The nanobody covered a mostly helical patch on a Chryseobacterium glyoxalase, formed by two stretches far apart in sequence. One offered a proline, an isoleucine and a phenylalanine, with a glutamine nearby. The other carried several glutamates, a valine and a serine, and ran into a loop bearing an aspartate. All structures and binding effects described here were computed, and however reasonable they look, none was measured.

The target sequence was: MTTKINLRESLNLPNSEATTPTEIFQNQTLRPILKLQNDLYISLFTNYAIRQNSDFNALPSSKKAVMIEQSLQKDNVLKNTFIGMTIGMFTVEEMEVYISDSKVFNKRIITMLIERLKSGFKK

The starting nanobody, 119 residues numbered sequentially along the chain, was: QVKLQESGGGLVQPGESLTLSCAVSVRVEDFILVGWYRQAPGKQREMVASISLSGNTAYLDSVKGRFTVSRDNTKNTVKLQMNSLKPEDTAIYYCNARYLSPGSIEHYWGQGTQVTVSS

A model of the two together, with the target as the first chain:
Amino acid sequence: MTTKINLRESLNLPNSEATTPTEIFQNQTLRPILKLQNDLYISLFTNYAIRQNSDFNALPSSKKAVMIEQSLQKDNVLKNTFIGMTIGMFTVEEMEVYISDSKVFNKRIITMLIERLKSGFKK
Amino acid sequence: QVKLQESGGGLVQPGESLTLSCAVSVRVEDFILVGWYRQAPGKQREMVASISLSGNTAYLDSVKGRFTVSRDNTKNTVKLQMNSLKPEDTAIYYCNARYLSPGSIEHYWGQGTQVTVSS
């Protein structure tokens, strides 16, 4: 439990009075995990993308972004792999929160990963 | 100071109903998950029912179909409707709310209310 938390960087993101508990979980749990595993997500997606289109690395950033978005929205195997990599880093307490609203949190995870991958493939 | 105060417990006969209420001293929607636990003498505390921010509910298998949890954000209350009560439902019932703090998930507990189901 404490070992997984110790791997993460604490992100001191500002919370406004309008910040919902879902946004708090996103900022305090999801973002640090996504940051910790950033290179893993990029590496796995790169291999996947090259298998789908051998010219992936040569694509303009705008076309890479379209492929990222379509792949993570349409390919259930890829999507569930990335979700699994992310929730696998949860403590038991965090997993209980996730299970209570997993559809909401899955959408958040995929949205955040799409943005993180787009950022990772910009020049 | 976050405070949870339960009410509505009591002594009832099998088959009767009770409604438990939990008054929350702050906005109930500030908690990622709220619900009810119970503890019978000599047993571990167990989750009975929970309700998430999106309204998803979860129930202990032995109470499914008999118990209903709800949240009223206007009154800052969490309720547990307990129908068709059985002797095995006898326990102290605790309101619980989970709050997200930096680096942790905190539990807030009420003092508990006794529910006794006797023939």

At the outset, Ile32 of CDR1 lay against target Pro21 and Val97, and Leu33 against target Ser100. In CDR2, Ser52, Ser54 and Asn56 all hydrogen-bonded to target Asp101, while Leu53 touched Pro21. CDR3 placed Leu100 on target Pro21, Ile24 and Phe25, reached Gln28 through the backbone of Ser101, and met the glutamates with Arg98, Ile105 and His107. Swaps always refer to the nanobody, and each step was compared with the parent sequence, meaning the best design up to that point.

Step 1 combined p.Glu29His, p.Ile32Trp and p.Ser54Gly, and the variant was predicted to bind worse. It could not be placed reliably on the target, so its contacts were unknown. Glycine removed a hydroxyl at a position bonded to target Asp101, and tryptophan may have been too bulky beside Pro21 and Val97. Glu29 had only grazed Pro21.

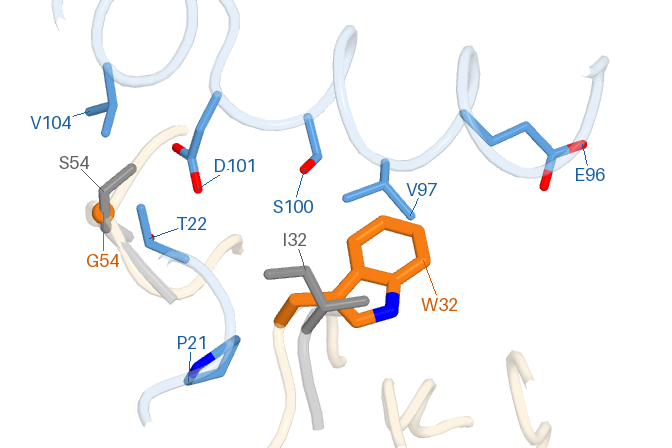
The p.Ile32Trp and p.Ser54Gly swaps near target Pro21, Val97 and Asp101, with old side chains gray, new ones orange and target residues blue. In every panel, a dashed line is a polar contact in that particular model; the text counts only contacts that most of the models share.

In step 2, p.Ser101Ile was inferior by the score. The backbone hydrogen bond from this CDR3 position to target Gln28 gave way to a glancing contact. A side chain can affect a backbone bond by reshaping its loop, and the branched isoleucine may have done so.

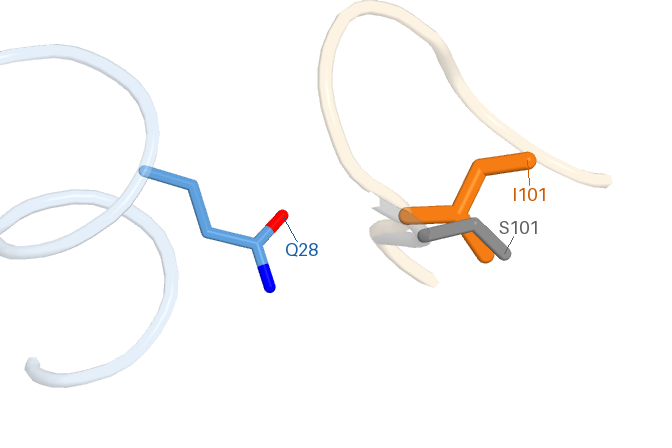
The p.Ser101Ile swap beside target Gln28.

Step 3 tried p.Ile105Val, which was also predicted to bind worse. Isoleucine had rested on target Glu93 and Glu94, whereas valine, one carbon shorter, reached only Glu93. The bond from nanobody Ser101 to Gln28 disappeared too, suggesting that this packing helped position the rest of CDR3.

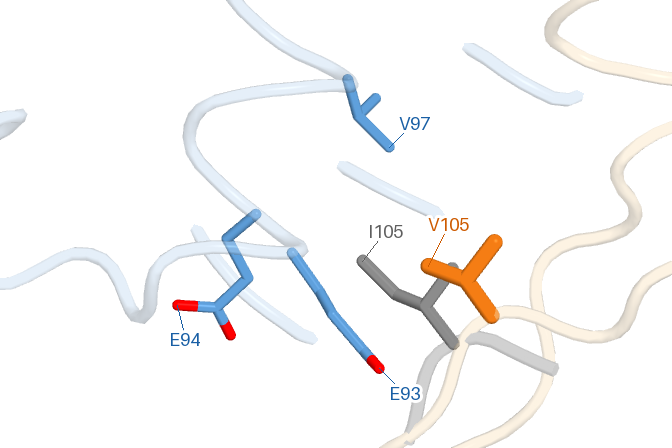
The p.Ile105Val swap with target Glu93, Glu94 and Val97.

With p.Phe31Leu, step 4 came out inferior by the score. Phe31 had scarcely met target Pro21, and leucine made no lasting contact. Elsewhere, Leu53 gained a backbone bond to target Asp101, but Asn56 lost its bond to the backbone of target Ser100, and Leu100 left Pro21. The ring may therefore have supported the surrounding loops.

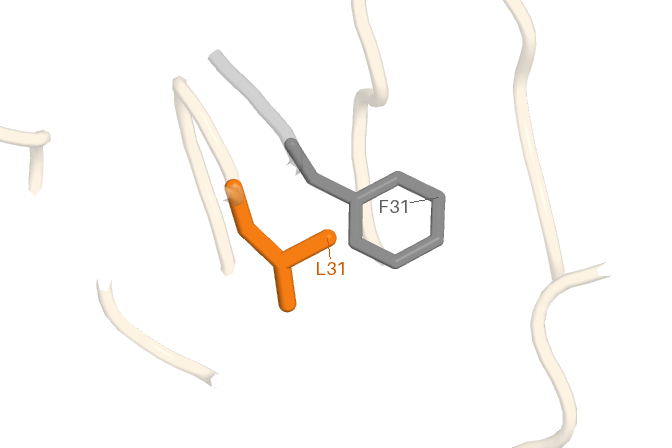
The p.Phe31Leu swap, with no target residue near enough to be drawn.

Step 5 brought together p.Ile32Val, p.Ser52Gly and p.Leu100Asp, and predicted binding was far worse. No trustworthy pose emerged. The swaps shortened one hydrophobic contact, removed a hydroxyl from beside target Asp101, and put a charge where leucine had covered Ile24 and Phe25. Burying a carboxylate is costly, though its share of the loss could not be separated.

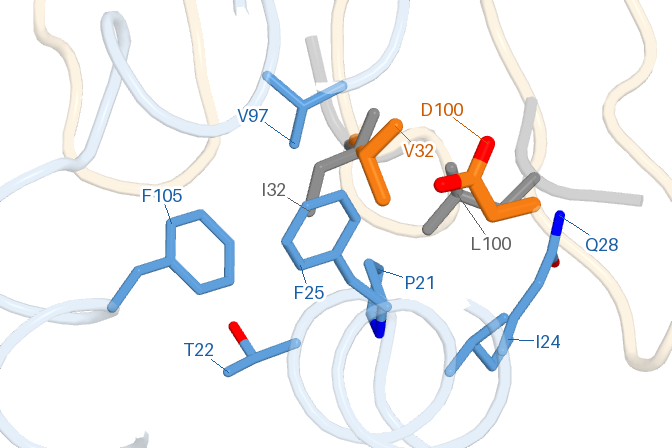
The p.Ile32Val and p.Leu100Asp swaps near target Pro21, Ile24, Phe25 and Val97.

The aromatic trio of step 6, p.Ser52Trp, p.Leu100Phe and p.Ile105Phe, was far inferior by the score. The position of the nanobody was again uncertain. Tryptophan replaced a small serine fitted against target Ser100 and Asp101, while two rings entered CDR3 at once. Crowding was plausible, but no single ring could be blamed.

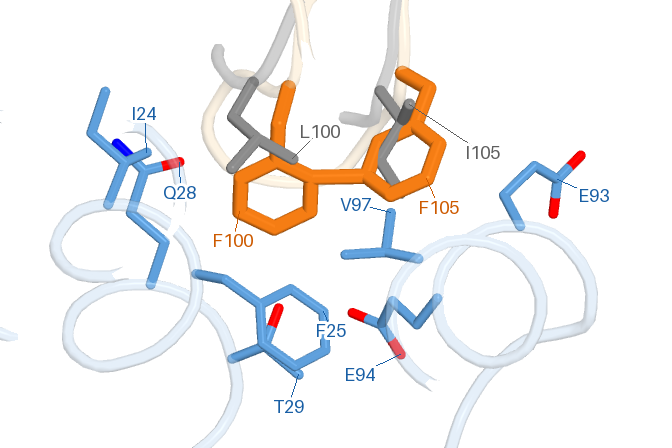
The p.Leu100Phe and p.Ile105Phe swaps near target Ile24, Phe25, Glu93 and Glu94.

Step 7 made the single swap p.Arg98Ser and was predicted to bind worse. Arginine had formed a salt bridge with target Glu96, which the short, neutral serine could not replace. Leu100 picked up target Val97 but lost Pro21, Leu33 came off target Ser100, and Ile105 came off Glu94. The charge pair apparently helped seat its neighbours.

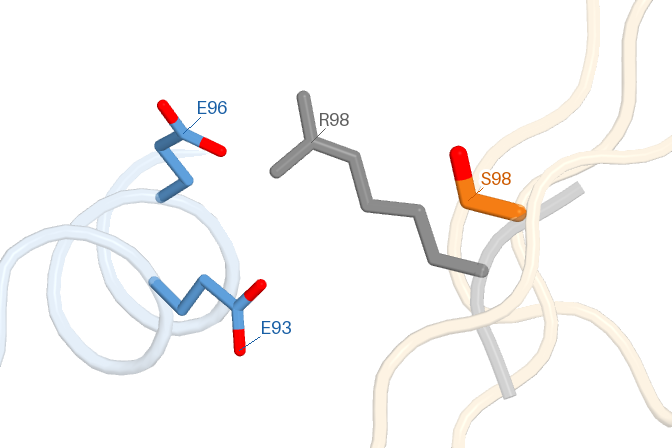
The p.Arg98Ser swap facing target Glu93 and Glu96.

In step 8, p.Phe31Trp, p.Ser52Gly and p.Leu100Ala gave a design expected to bind far worse. It had no dependable docked arrangement. Alanine offered little to cover target Ile24 and Phe25, glycine again removed a partner for Asp101, and the effect of a larger ring in CDR1 was unresolved.

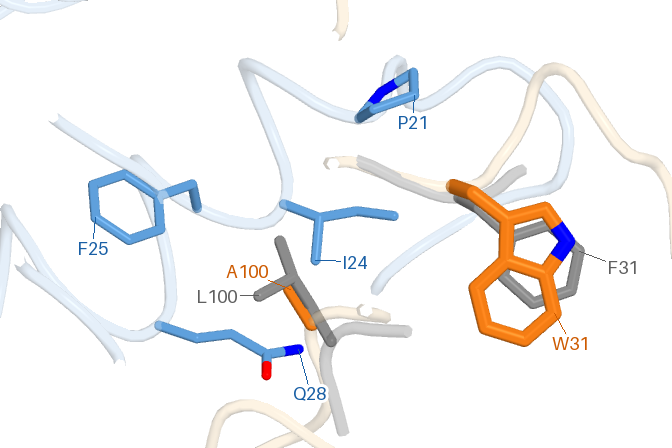
The p.Leu100Ala and p.Phe31Trp swaps, shown with target Pro21, Ile24, Phe25 and Gln28.

Step 9, with p.Leu33Val, p.Ser101Tyr and p.Ile105Arg, was far inferior by the score. The original residues had contacted target Ser100, Gln28 and the Glu93–Glu94 pair, respectively, and the new complex was too uncertain to interpret. Arginine might seem a natural partner for glutamates, but isoleucine had been packing there, presumably against their carbon stems.

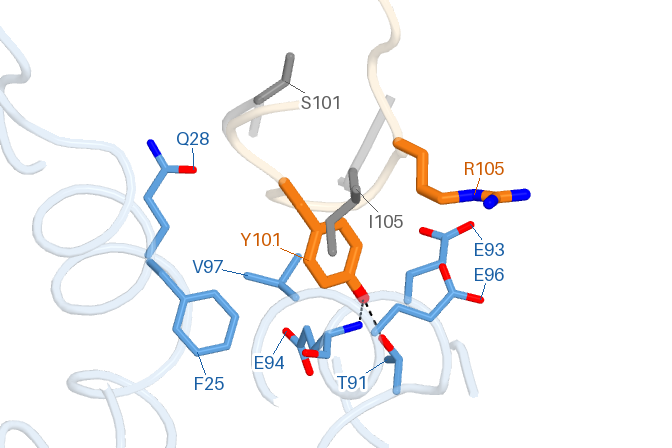
The p.Ile105Arg and p.Ser101Tyr swaps near target Gln28, Glu93 and Glu94.

For p.Glu29Leu, p.Asp30Gln and p.His107Asp in step 10, the prediction was much worse binding. No credible pose was found. The two CDR1 residues had only brushed target Pro21, but His107 had hydrogen-bonded to Glu93, which an aspartate would probably repel.

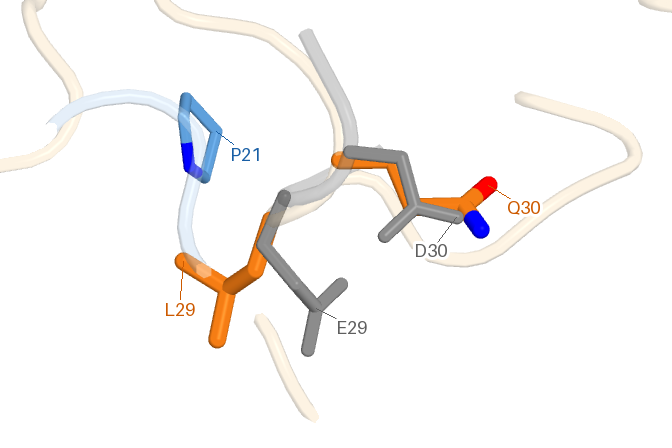
The p.Asp30Gln and p.Glu29Leu swaps near target Pro21.

Step 11 joined p.Phe31Val, p.Leu53Ile and p.Ile105Arg and proved far inferior by the score. The binding mode was undefined. This variant again removed the Phe31 ring and the Ile105 packing, each already costly to alter alone, and it reshaped the CDR2 side chain on target Pro21.

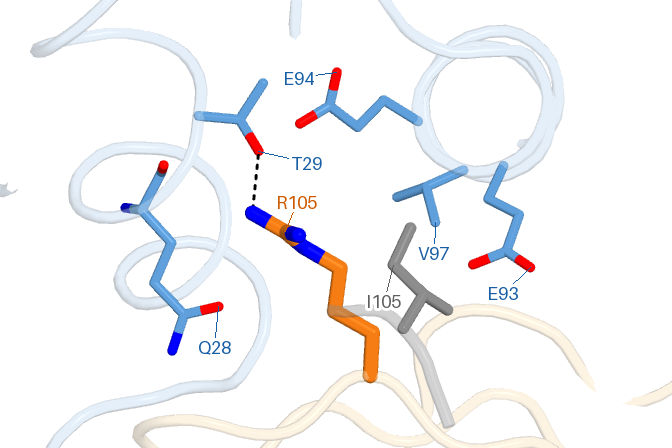
The p.Ile105Arg swap among target Glu93, Glu94 and Val97.

Step 12 introduced p.Leu53Tyr alone and was predicted to bind better. Leucine had touched only target Pro21, while tyrosine spanned Thr20 and Pro21. Aromatic rings sit well against proline, and the broader contact probably explained the gain. Ser52 also packed against target Asp101, although Asn56 lost its hydrogen bond to that residue. This became the parent sequence.

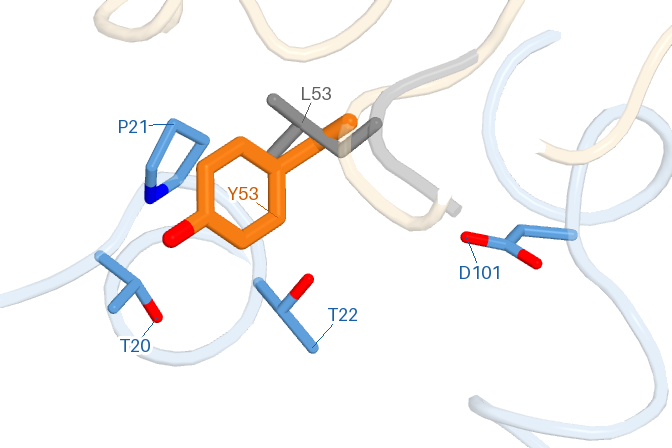
The p.Leu53Tyr swap beside target Thr20 and Pro21.

In step 13, p.Leu33His, p.Leu100Pro and p.Ser101Met were inferior by the score. Histidine turned packing on target Ser100 into a hydrogen bond, and proline kept the contacts with Ile24 and Phe25. Methionine only skimmed Gln28 and Thr29, without the former backbone bond. Asn56 regained target Asp101, Tyr99 reached Ile24 and Pro102 reached Gln28. However, Ser52 stopped packing on Asp101, and Arg98 lost a salt bridge that it made with target Glu93 in the parent sequence. These mixed changes pointed to no single cause, and the swaps were dropped.

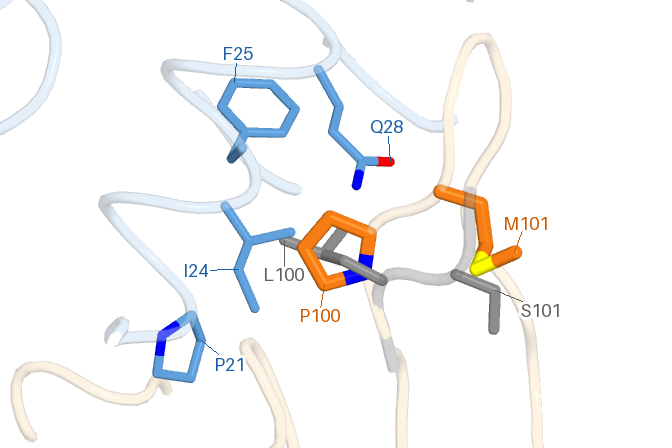
The p.Leu100Pro and p.Ser101Met swaps near target Ile24, Phe25 and Gln28.

Step 14 combined p.Ile32Phe, p.Leu100Phe and p.Ser101Asn, and the design was superior by the score. Phe32 gave up target Pro21, kept Val97 and added Glu96 and Ser100. Phe100 gave up Ile24, kept Phe25 and added Glu94 and Val97, thereby bridging both stretches of the site. Asn101 had no stable contact, but Pro102 now lay on target Gln28, Ile105 reached Glu96, and the Ser54 backbone bonded to Asp101. The packing of Leu33 on target Ser100 and of Ser52 on Asp101 was lost, as was the bridge from Arg98 to Glu93.

Two rings around target Val97 offered a plausible explanation, although neither was tested alone. Since p.Leu100Phe had also appeared in step 6, its value seemed to depend on the accompanying residues. All three swaps entered the parent sequence.

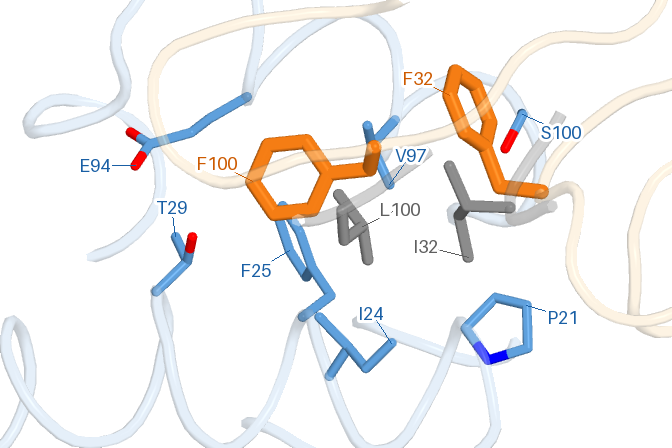
The p.Leu100Phe and p.Ile32Phe swaps around target Phe25, Glu94, Val97 and Ser100.

Step 15 added p.Ala58Lys, p.Pro102Arg and p.Ser104Arg, and predicted binding was better. Arg102 replaced proline's packing on target Gln28 with a backbone hydrogen bond, perhaps because arginine has the backbone NH that proline lacks. Asn101 now bonded to Gln28 as well. Lys58 just reached target Ile99, where alanine had made no consistent contact, and Arg104, like the serine before it, only grazed Glu93. Added positive charge may have suited the acidic surface, but none of the three formed a salt bridge. They were kept together.

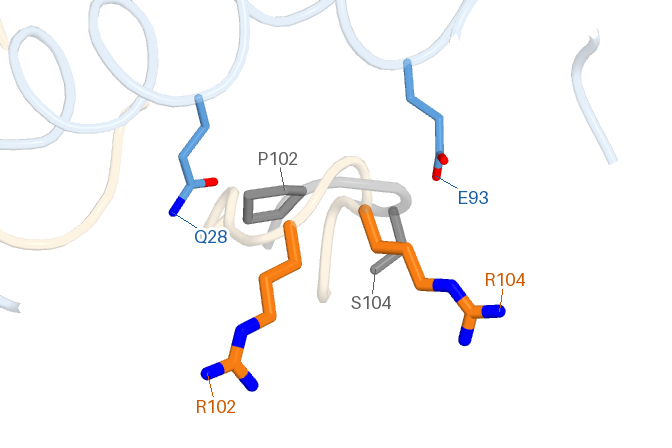
The p.Pro102Arg and p.Ser104Arg swaps near target Gln28 and Glu93.

That design was the best overall. It carried p.Ile32Phe, p.Leu53Tyr, p.Ala58Lys, p.Leu100Phe, p.Ser101Asn, p.Pro102Arg and p.Ser104Arg, had a confidently modelled interface, and was predicted to bind far better than the start.

Its sequence was: QVKLQESGGGLVQPGESLTLSCAVSVRVEDFFLVGWYRQAPGKQREMVASISYSGNTKYLDSVKGRFTVSRDNTKNTVKLQMNSLKPEDTAIYYCNARYFNRGRIEHYWGQGTQVTVSS

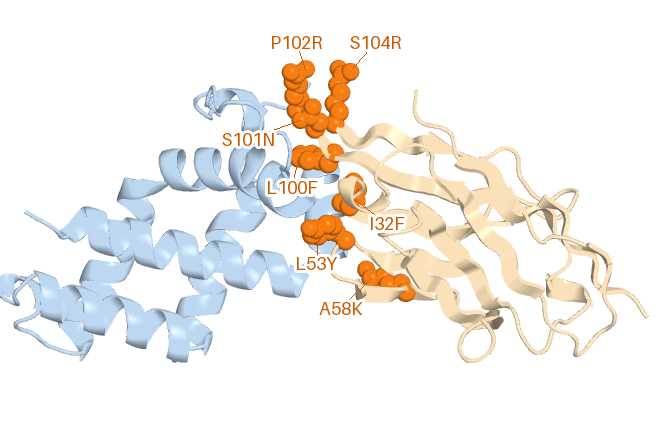
The whole final complex, with the target pale blue, the nanobody pale orange and side chains differing from the start as orange spheres.

For this target, the predictions favored aromatic cover over the nonpolar surface: nanobody Tyr53 on target Thr20 and Pro21, Phe32 on Val97 and Ser100, and Phe100 across Phe25, Glu94 and Val97. Only the tyrosine was shown to help by itself. Around that core, they favored small polar residues, with Ser52 and Ser54 bonding to target Asp101 and Asn56 to the backbone of target Ser100. CDR3 did best with Arg98 paired to target Glu96, Ile105 packed along the acidic helix, and hydrogen bonds to Gln28 from Asn101 and the Arg102 backbone.

On the nanobody, the predictions argued against trimming Phe31, Arg98 or Ile105, and against isoleucine at position 101. Less firmly, because these came only in combinations, they disfavored glycine or tryptophan among the CDR2 serines, alanine or aspartate at 100, arginine or phenylalanine at 105, and aspartate at 107, opposite target Glu93.